Substitutions in a nanobody against an Akkermansia transcriptional regulator

A phenylalanine projects from a helix near the C-terminus of the target, a helix-turn-helix transcriptional regulator from Akkermansia. The starting nanobody surrounds this ring with its framework and all three binding loops, CDR1, CDR2 and CDR3.

Target sequence: MKTIYLTSKELRKALKISPGTLVQYNKEGCPRVYFGTVVGGSGTHVRYKLDDVTAWLEKRTQEFLKKGGKK

Starting nanobody: QVQLQESGGGLVQAGGSLRLSCAASAAISGGYIVGWYRQAPGKERAAAAAASPVGGTVAADSVKGRFTISRDNAKNTVYLQMNSLKPEDTAVYYCAAARLSTTRPDYWGQGTQVTVSS

Folding the sequences together gives this model.
């Protein structure tokens, strides 16, 4: 099975999420990789593995399930 | 501000089914984990089921195979399909939401009562 790296646009299409949602995921710890030396500091070198992103979402969801109600 | 409103609770015979709905503000569409907690009389509130912002689901062992959570992000609505209901499922059911960073359910609805008679 080949590992496929997605651009930000390709990931958003696969997950059906907005650009703002992906910015929020990245702030909250979404796994991603950077290629090469970044000059000028842009997101054009950011790539995602869909399997890693979905595993991260699943793990966070399982942690939600483990936490008891707080009220 | 995240707002959640449950509906669909009621009285049902053991073995029956109910479907709960949770209307959520547009602010949680795609960005939050959402789930259902329940609190039976004299017991601590416990999670029943949860859905990721992109559709993956998990359920607690006590309801696995009987309860199914689903999520329609276009409608900002979360559902809990409850089948093969037992008297021990009697509880107030709460819709709740969490940010991915904390996974803590900081946003709660008012609750809807489910009563399962034997």
């Amino acid at each position: 099975m080949k590992t496929i790296y997605l651009t930000s646009k390709e990931l958003r299409k696969a997950l059906k999420i907005s650009p703002g949602t992906l910015v929020q995921y990245n702030k909250e710890g979404c796994p991603r990789v950077y290629f090469g030396t970044v000059v000028g500091g842009s997101g054009t070198h950011v790539r995602y593995k869909l399997d890693d992103v979905t595993a991260w979402l699943e793990k966070r969801t399982q942690e939600f399930l483990k936490k008891g109600g707080k009220k | 501000q995240v707002q959640l409103q449950e509906s669909g609770g009621g009285l049902v015979q053991a073995g029956g089914s109910l479907r709960l709905s949770c209307a959520a503000s547009a602010a949680i569409s795609g960005g939050y984990i959402v789930g259902w907690y329940r609190q039976a009389p004299g017991k601590e509130r416990a999670a029943a089921a949860a859905a990721s912002p992109v559709g993956g689901t998990v359920a607690a062992d006590s309801v696995k195979g009987r309860f199914t959570i689903s999520r329609d992000n276009a409608k900002n609505t979360v559902y809990l399909q409850m089948n093969s209901l037992k008297p021990e499922d009697t509880a107030v059911y709460y819709c709740a939401a969490a940010r991915l960073s904390t996974t803590r359910p900081d946003y709660w609805g008012q609750g809807t009562q489910v009563t399962v008679s034997s």

All structures and changes in binding described here are computed predictions, not laboratory measurements. Residues are numbered sequentially along each chain, without an antibody numbering scheme, and belong to the nanobody unless marked as the target's. Each design is made from and compared with the reference, the best design so far.

1. What does I33V/T102A do, given that Ile33 in CDR1 rests against target Arg60, Thr61 and Phe64, and the backbone of Thr102 in CDR3 hydrogen-bonds to target Lys67? Result: Predicted affinity decreases, so the starting nanobody remains the reference. Val33 no longer reaches target Arg60, and Ala102 loses the hydrogen bond. Ser101 and Thr103 also lose their hold on that arginine, suggesting that the shorter side chains loosen the fit along the helix.

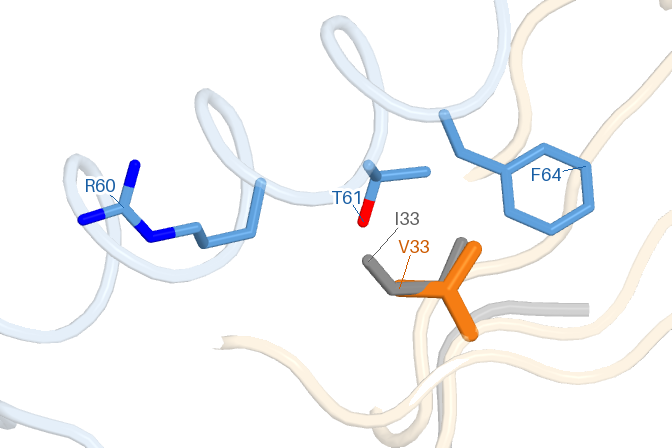
I33V beside target Arg60, Thr61 and Phe64, with the old side chain in gray, the new one in orange and target residues in blue. Only one of the repeated predictions is pictured each time, with dashes for its possible hydrogen bonds; only those that persist from model to model count as bonds in the text.

2. Gly31 in CDR1 grazes target Tyr25, and Ala97 in CDR3 grazes target Phe64. How does G31Y/A97P fare? Result: It is a poorer predicted binder. Tyr31 lies against target Gln24 and hydrogen-bonds to target Glu28, but framework Tyr37 loses its bond to the backbone of target Phe64. Pro97 has no lasting target contact and may distort the base of CDR3, though the tyrosine could also be responsible.

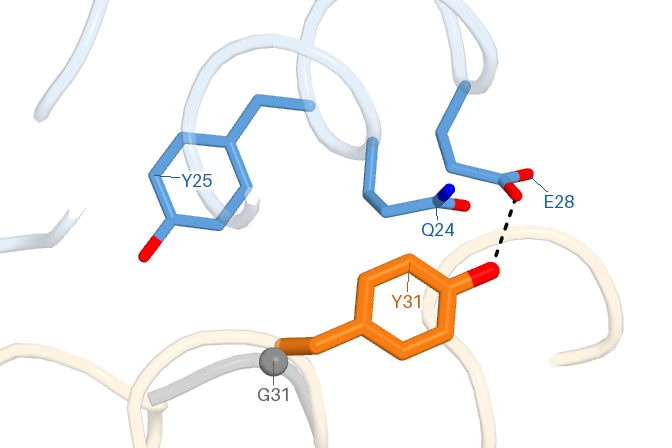
G31Y with target Gln24, Tyr25 and Glu28.

3. In CDR3, Ala98 touches target Phe64 and Arg104 lies against Lys70 in the target's tail. What follows from A98L/R104Y? Result: Predicted affinity decreases. Leu98 still meets the ring and Tyr104 contacts target Gly69 and Lys71. Framework Glu44 gains a salt bridge to target Lys70, yet Tyr37 and Ser101 lose their hydrogen bonds to the helix. The added bulk may shift the nanobody on its site.

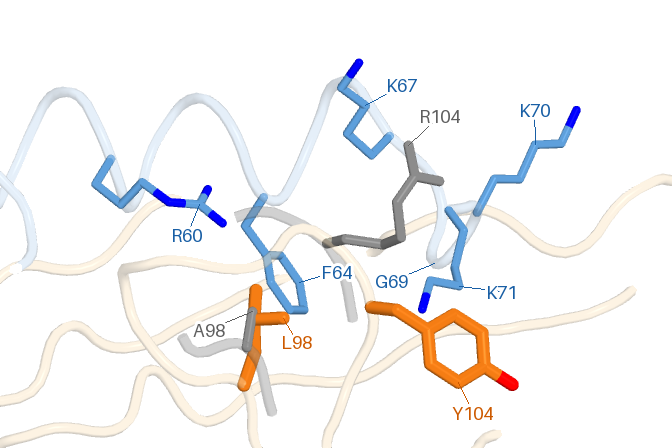
A98L/R104Y with target Phe64, Gly69, Lys70 and Lys71.

4. What happens with A96P/S101T, where Ala96 at the base of CDR3 skims target Phe64, and Ser101 touches target Glu28 while its backbone bonds to target Arg60? Result: This design is a poorer predicted binder. Both positions keep their contacts, and framework Trp108 parts from target Gly69. The contacts explain little here, though backbone strain from proline is possible.

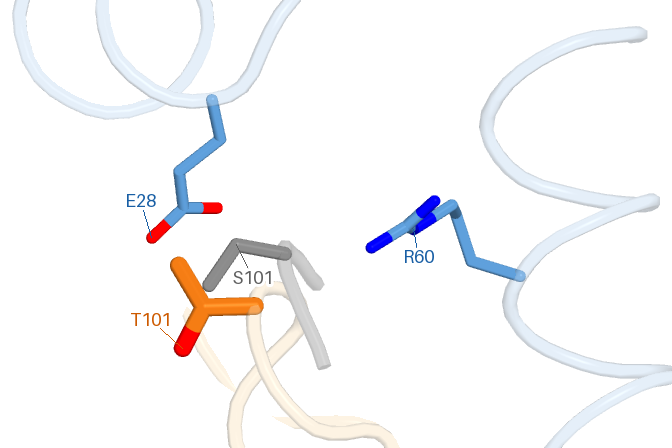
S101T with target Glu28 and Arg60.

5. How does A96E/S101Y compare, again replacing the alanine near target Phe64 and the serine beside target Glu28 and Arg60? Result: Predicted affinity decreases sharply. The nanobody cannot be placed reliably, so its new contacts are unknown. Burying a charge beside an aromatic ring is one plausible cost, and crowding by the tyrosine is another.

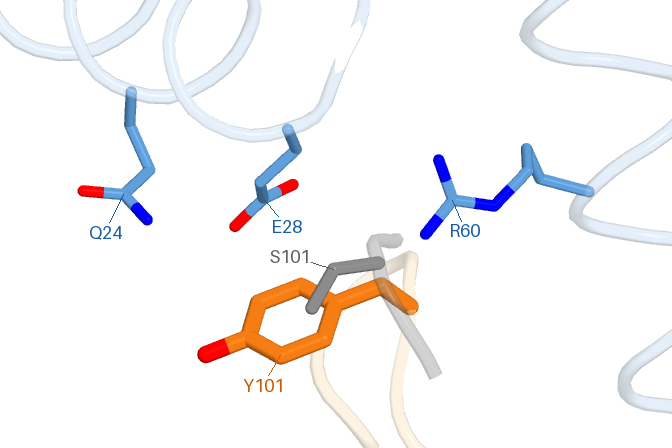
S101Y with target Gln24, Glu28 and Arg60.

6. Leu100 in CDR3 nestles among target Tyr25, Glu28, Trp56, Leu57 and Arg60, its backbone bonding to the glutamate and arginine, while Arg99 only brushes that glutamate. What does R99I/L100P do? Result: The pair gives a poorer predicted binder. Ile99 makes only glancing contacts, and Pro100 loses the backbone bonds and the packing against target Glu28 and Trp56. Proline's short reach and missing amide hydrogen probably suit this pocket badly.

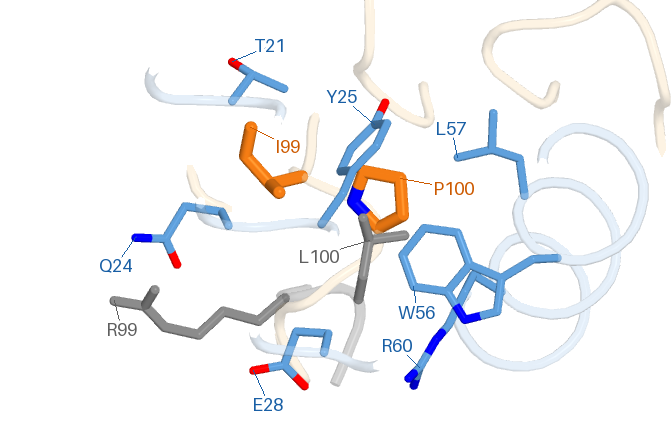
R99I/L100P with target Gln24, Tyr25, Glu28, Trp56, Leu57 and Arg60.

7. Val54 in CDR2 touches target Leu15 and Leu57, and Leu100 fills the pocket by target Trp56. What comes of V54L/L100Q? Result: It is a much poorer predicted binder, with no dependable bound arrangement. A polar amide in a largely nonpolar pocket is a likely penalty, although the larger residue at 54 may contribute.

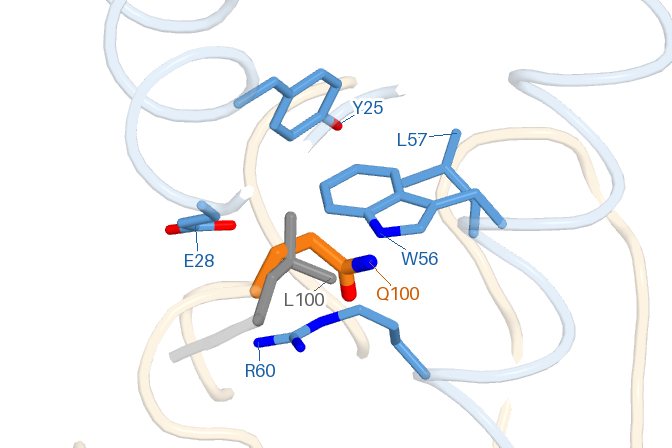
L100Q with target Tyr25, Glu28, Trp56, Leu57 and Arg60.

8. What about A96Y/P105S, where Ala96 lies at the edge of target Phe64 and Pro105 in CDR3 rests against it? Result: Predicted affinity decreases greatly, and the modelled complex is too uncertain to read. Tyrosine may not fit beneath the loop, while serine gives up proline's rigidity and nonpolar surface.

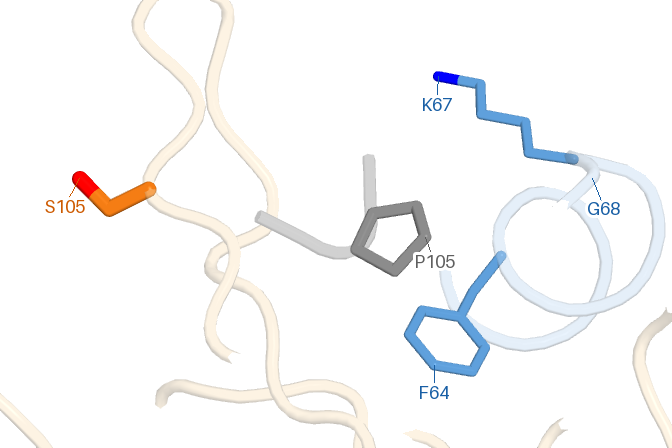
P105S, laid onto the reference's pose, with target Phe64, Lys67 and Gly68.

9. Thr103 in CDR3 lies along target Arg60, Glu63 and Phe64 and hydrogen-bonds to target Lys67. What if it changes along with the pocket leucine, as L100I/T103L? Result: The design is a poorer predicted binder. Ile100 loses target Glu28 and Trp56, and Leu103 loses target Phe64 and Lys67. Isoleucine branches closer to the backbone and may fill the pocket less deeply, while Leu103 may hold the loop off the helix.

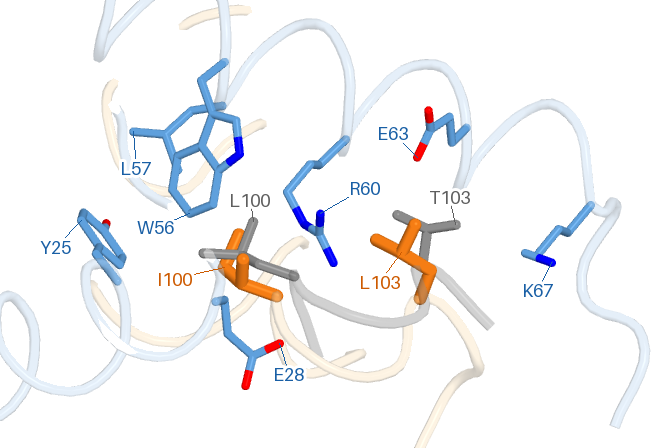
L100I/T103L with target Glu28, Trp56, Arg60, Glu63 and Lys67.

10. Gly35 in CDR1 scarcely reaches target Phe64, and Val54 sits on target Leu15 and Leu57. How does G35I/V54Y turn out? Result: There is a large decrease in predicted affinity, and no trustworthy placement emerges. Both substitutions add considerable volume, so crowding at either site is plausible.

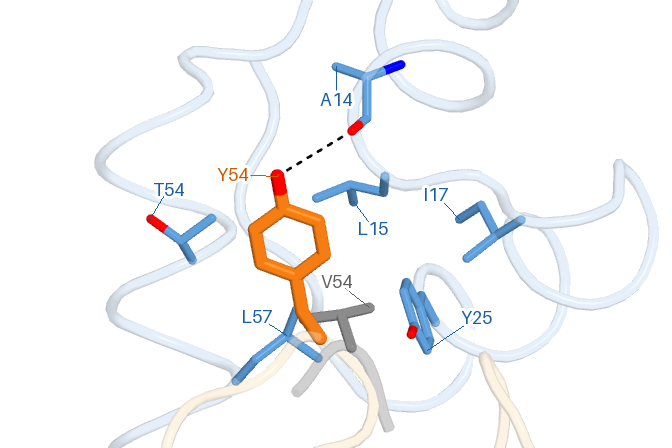
V54Y with target Leu15, Ile17, Tyr25 and Leu57.

11. What does G31T/S101E do, replacing the glycine that grazes target Tyr25 and the serine that meets target Glu28 and Arg60? Result: Predicted affinity increases, and this design becomes the reference. Thr31 rests against target Gln24, while the Glu101 backbone bonds to target Glu28 as well as Arg60. Pro53 and Val54 now reach target Tyr25, and Arg99 reaches target Glu28, though some contacts with target Leu15 and Gly69 lapse. Closer seating on the helix bearing target Tyr25 may outweigh the pairing of like-charged glutamates, but neither substitution can be credited alone.

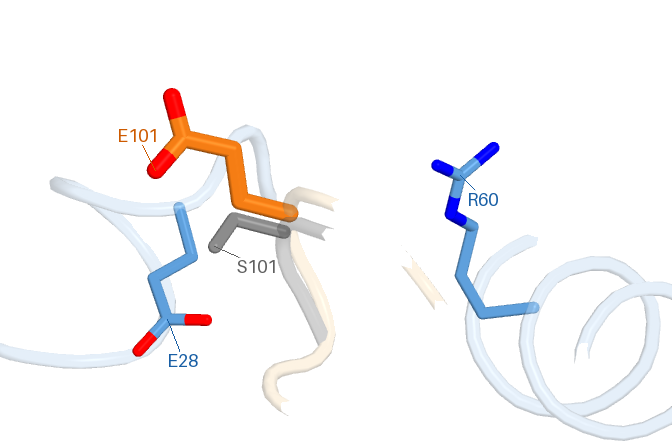
S101E with target Glu28 and Arg60.

12. Ser52 in CDR2 lightly touches target Leu57 and Thr61, and Leu100 still occupies its pocket. What is the effect of S52L/L100F? Result: It yields a poorer predicted binder. Leu52 settles on target Glu58 and Thr61, and Phe100 keeps the pocket's packing partners but loses the backbone bond to target Glu28. Pro53 and Val54 leave target Tyr25, suggesting that the larger residues fit only by displacing CDR2.

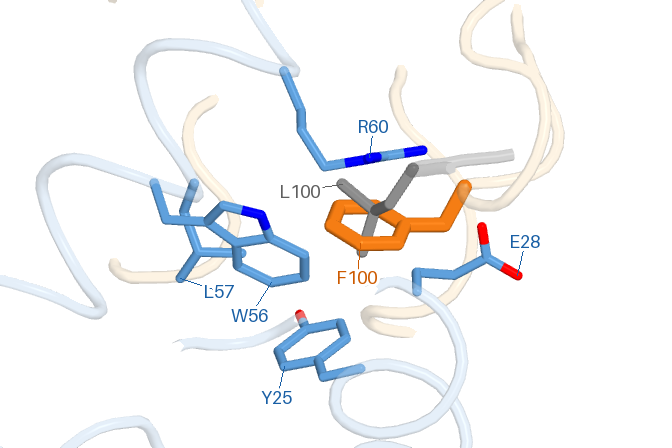
L100F with target Tyr25, Glu28, Trp56, Leu57 and Arg60.

13. How does V58R/A98S fare, when Val58 in CDR2 covers target Thr61, Gln62 and Leu65, and Ala98 touches target Phe64? Result: Predicted affinity decreases. The nanobody's Arg58 forms a salt bridge with target Glu58 but leaves target Thr61, and Ser98 stays against the ring. CDR2 slips from target Tyr25, and Arg99 from target Glu28. The new ion pair may not repay those losses and the cost of a hydroxyl beside a nonpolar ring.

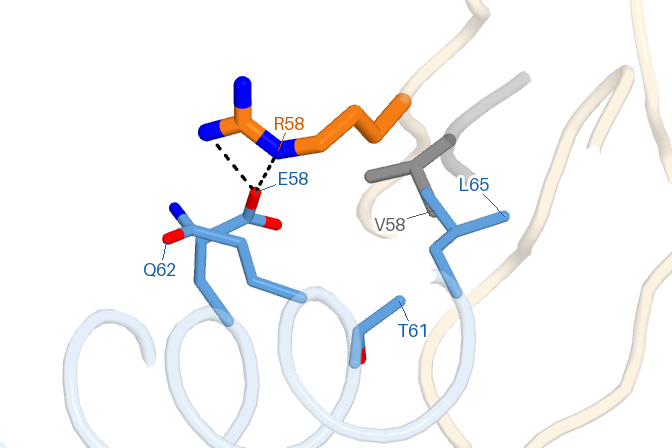
V58R with target Glu58, Thr61, Gln62 and Leu65.

14. Thr103 and Pro105 both contact target Phe64 and Lys67, the threonine hydrogen-bonding to the lysine. What happens with T103M/P105A? Result: This is a far poorer predicted binder. Both new residues touch target Phe64, but neither holds target Lys67, and CDR2 again leaves target Tyr25. A longer side chain facing the helix and a less rigid loop may together unsettle the interface.

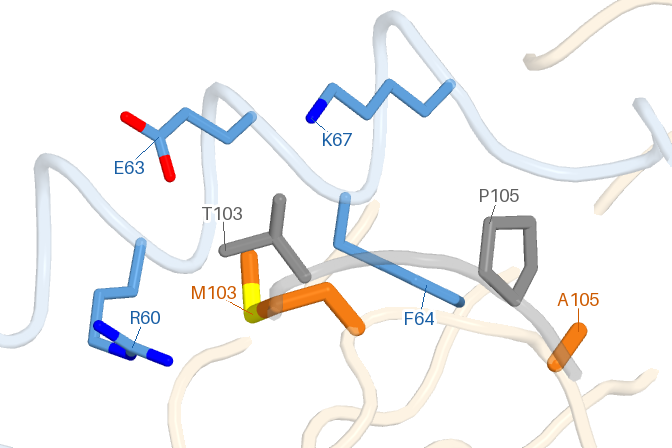
T103M/P105A with target Arg60, Glu63, Phe64 and Lys67.

15. What follows from A59Y/A96M, given that Ala59 in CDR2 just reaches target Leu65 and Ala96 just reaches target Phe64? Result: Predicted affinity decreases steeply, leaving no reliable complex to inspect. One reading is that light contact does not imply spare room, particularly at position 96.

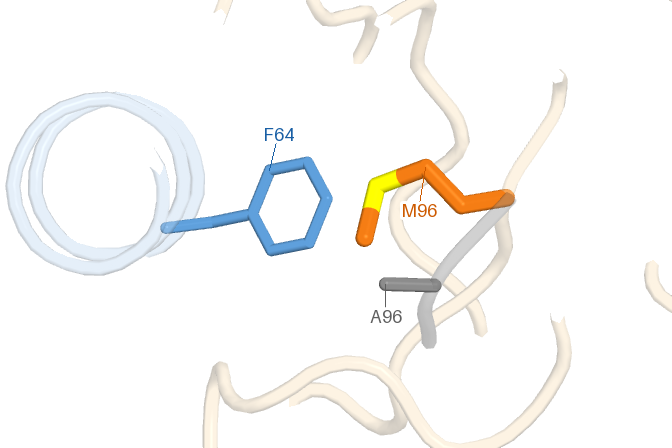
A96M with target Phe64.

16. The backbone of Gly30 in CDR1 hydrogen-bonds to target Tyr25, which also lines the pocket around Leu100. What does G30S/L100N do? Result: It makes a poorer predicted binder. Ser30 keeps the bond and adds contact with target Ile17. Asn100 bonds to target Glu28 and Arg60 but loses leucine's packing, and Glu101 comes close to the like charge of target Glu28. Polar bonds apparently cannot replace a filled pocket.

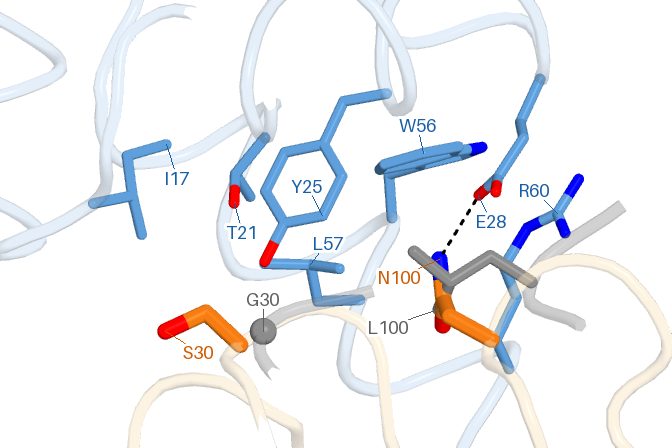
G30S/L100N with target Ile17, Tyr25, Glu28, Trp56 and Arg60.

17. What about G30A/T103G, replacing the glycine bonded to target Tyr25 and the threonine that meets target Arg60, Glu63, Phe64 and Lys67? Result: The design is a better predicted binder and becomes the reference. Ala30 keeps its backbone bond, and Gly103 trades threonine's contacts for a bond between its own backbone and that of target Phe64. Tyr37 gains bonds to the backbone of target Leu65 and Gly68, and Ala96 closes onto the ring, though Leu100 no longer leans on target Arg60. Removing the side chain probably lets CDR3 approach the helix more closely, but Ala30 may also help.

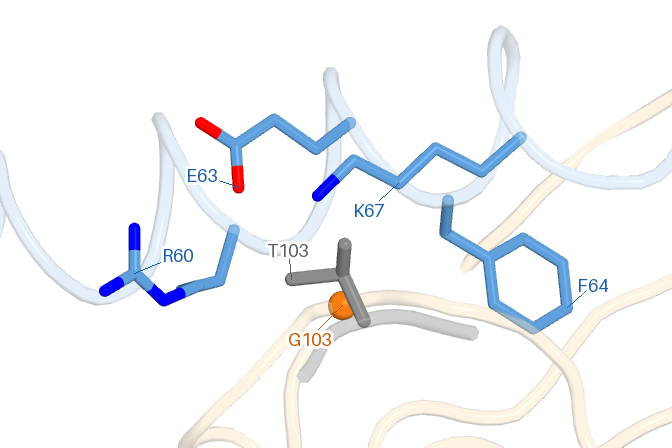
T103G with target Arg60, Glu63, Phe64 and Lys67.

18. Arg99 now forms a salt bridge with target Glu28, and Gly103 bonds to the backbone of target Phe64. How does R99K/G103S compare? Result: Predicted affinity decreases sharply. Lys99 finds no stable partner, and Glu101 loses its backbone bond to target Glu28. Ser103 bonds to the backbone of target Arg60 instead of Phe64. Lysine may lack arginine's reach, and even a small side chain at 103 may reposition the loop.

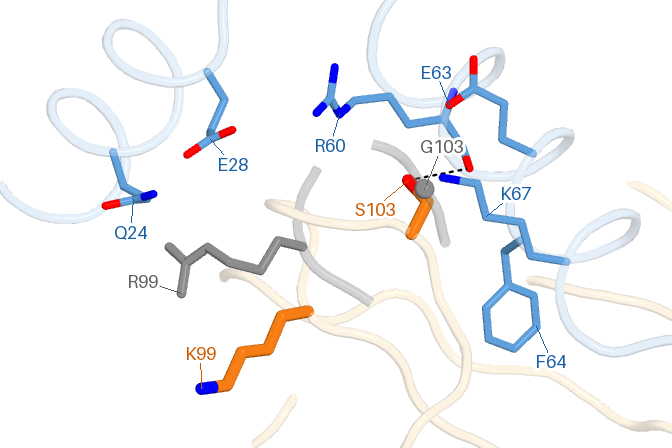
R99K/G103S with target Glu28, Arg60, Glu63 and Phe64.

The best overall is design 17, which carries G30A/G31T/S101E/T103G and is a much better predicted binder than the starting nanobody.

Final nanobody: QVQLQESGGGLVQAGGSLRLSCAASAAISATYIVGWYRQAPGKERAAAAAASPVGGTVAADSVKGRFTISRDNAKNTVYLQMNSLKPEDTAVYYCAAARLETGRPDYWGQGTQVTVSS

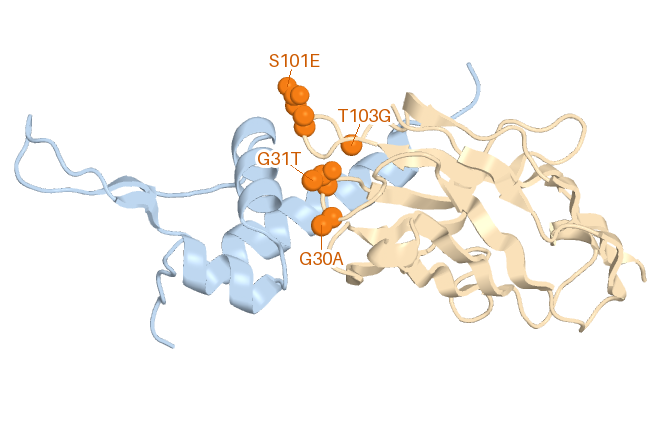
The whole final complex, with the target in pale blue, the nanobody in pale orange and the side chains that differ from the start as orange spheres.

The predictions favor a close, mostly nonpolar fit around target Phe64, supplied by Ile33, Tyr37, Ala50, Ala96, Ala98 and Pro105. Glycine is preferred at 103, where the backbones meet, while framework Tyr37 and Arg45 hydrogen-bond to the target's backbone as its helix gives way to the tail.

At the pocket lined by target Tyr25, Trp56 and Leu57, they favor leucine at 100, which combines nonpolar packing with backbone bonds to target Glu28 and Arg60. Around it, they favor arginine at 99 to pair with target Glu28, and compact residues at 30, 31, 53 and 54 against target Tyr25. Glu101 bonds through its backbone, so its charge is not shown to be an advantage.

The predictions disfavor bulk or charge at 96, proline at 96 or 97, polar or differently shaped residues at 100, and the loss of Pro105. Because every substitution comes paired with another, these preferences are inferences, firmest where a pattern repeats, as at 96 and 100. A new contact is worth judging by what it displaces elsewhere in the interface.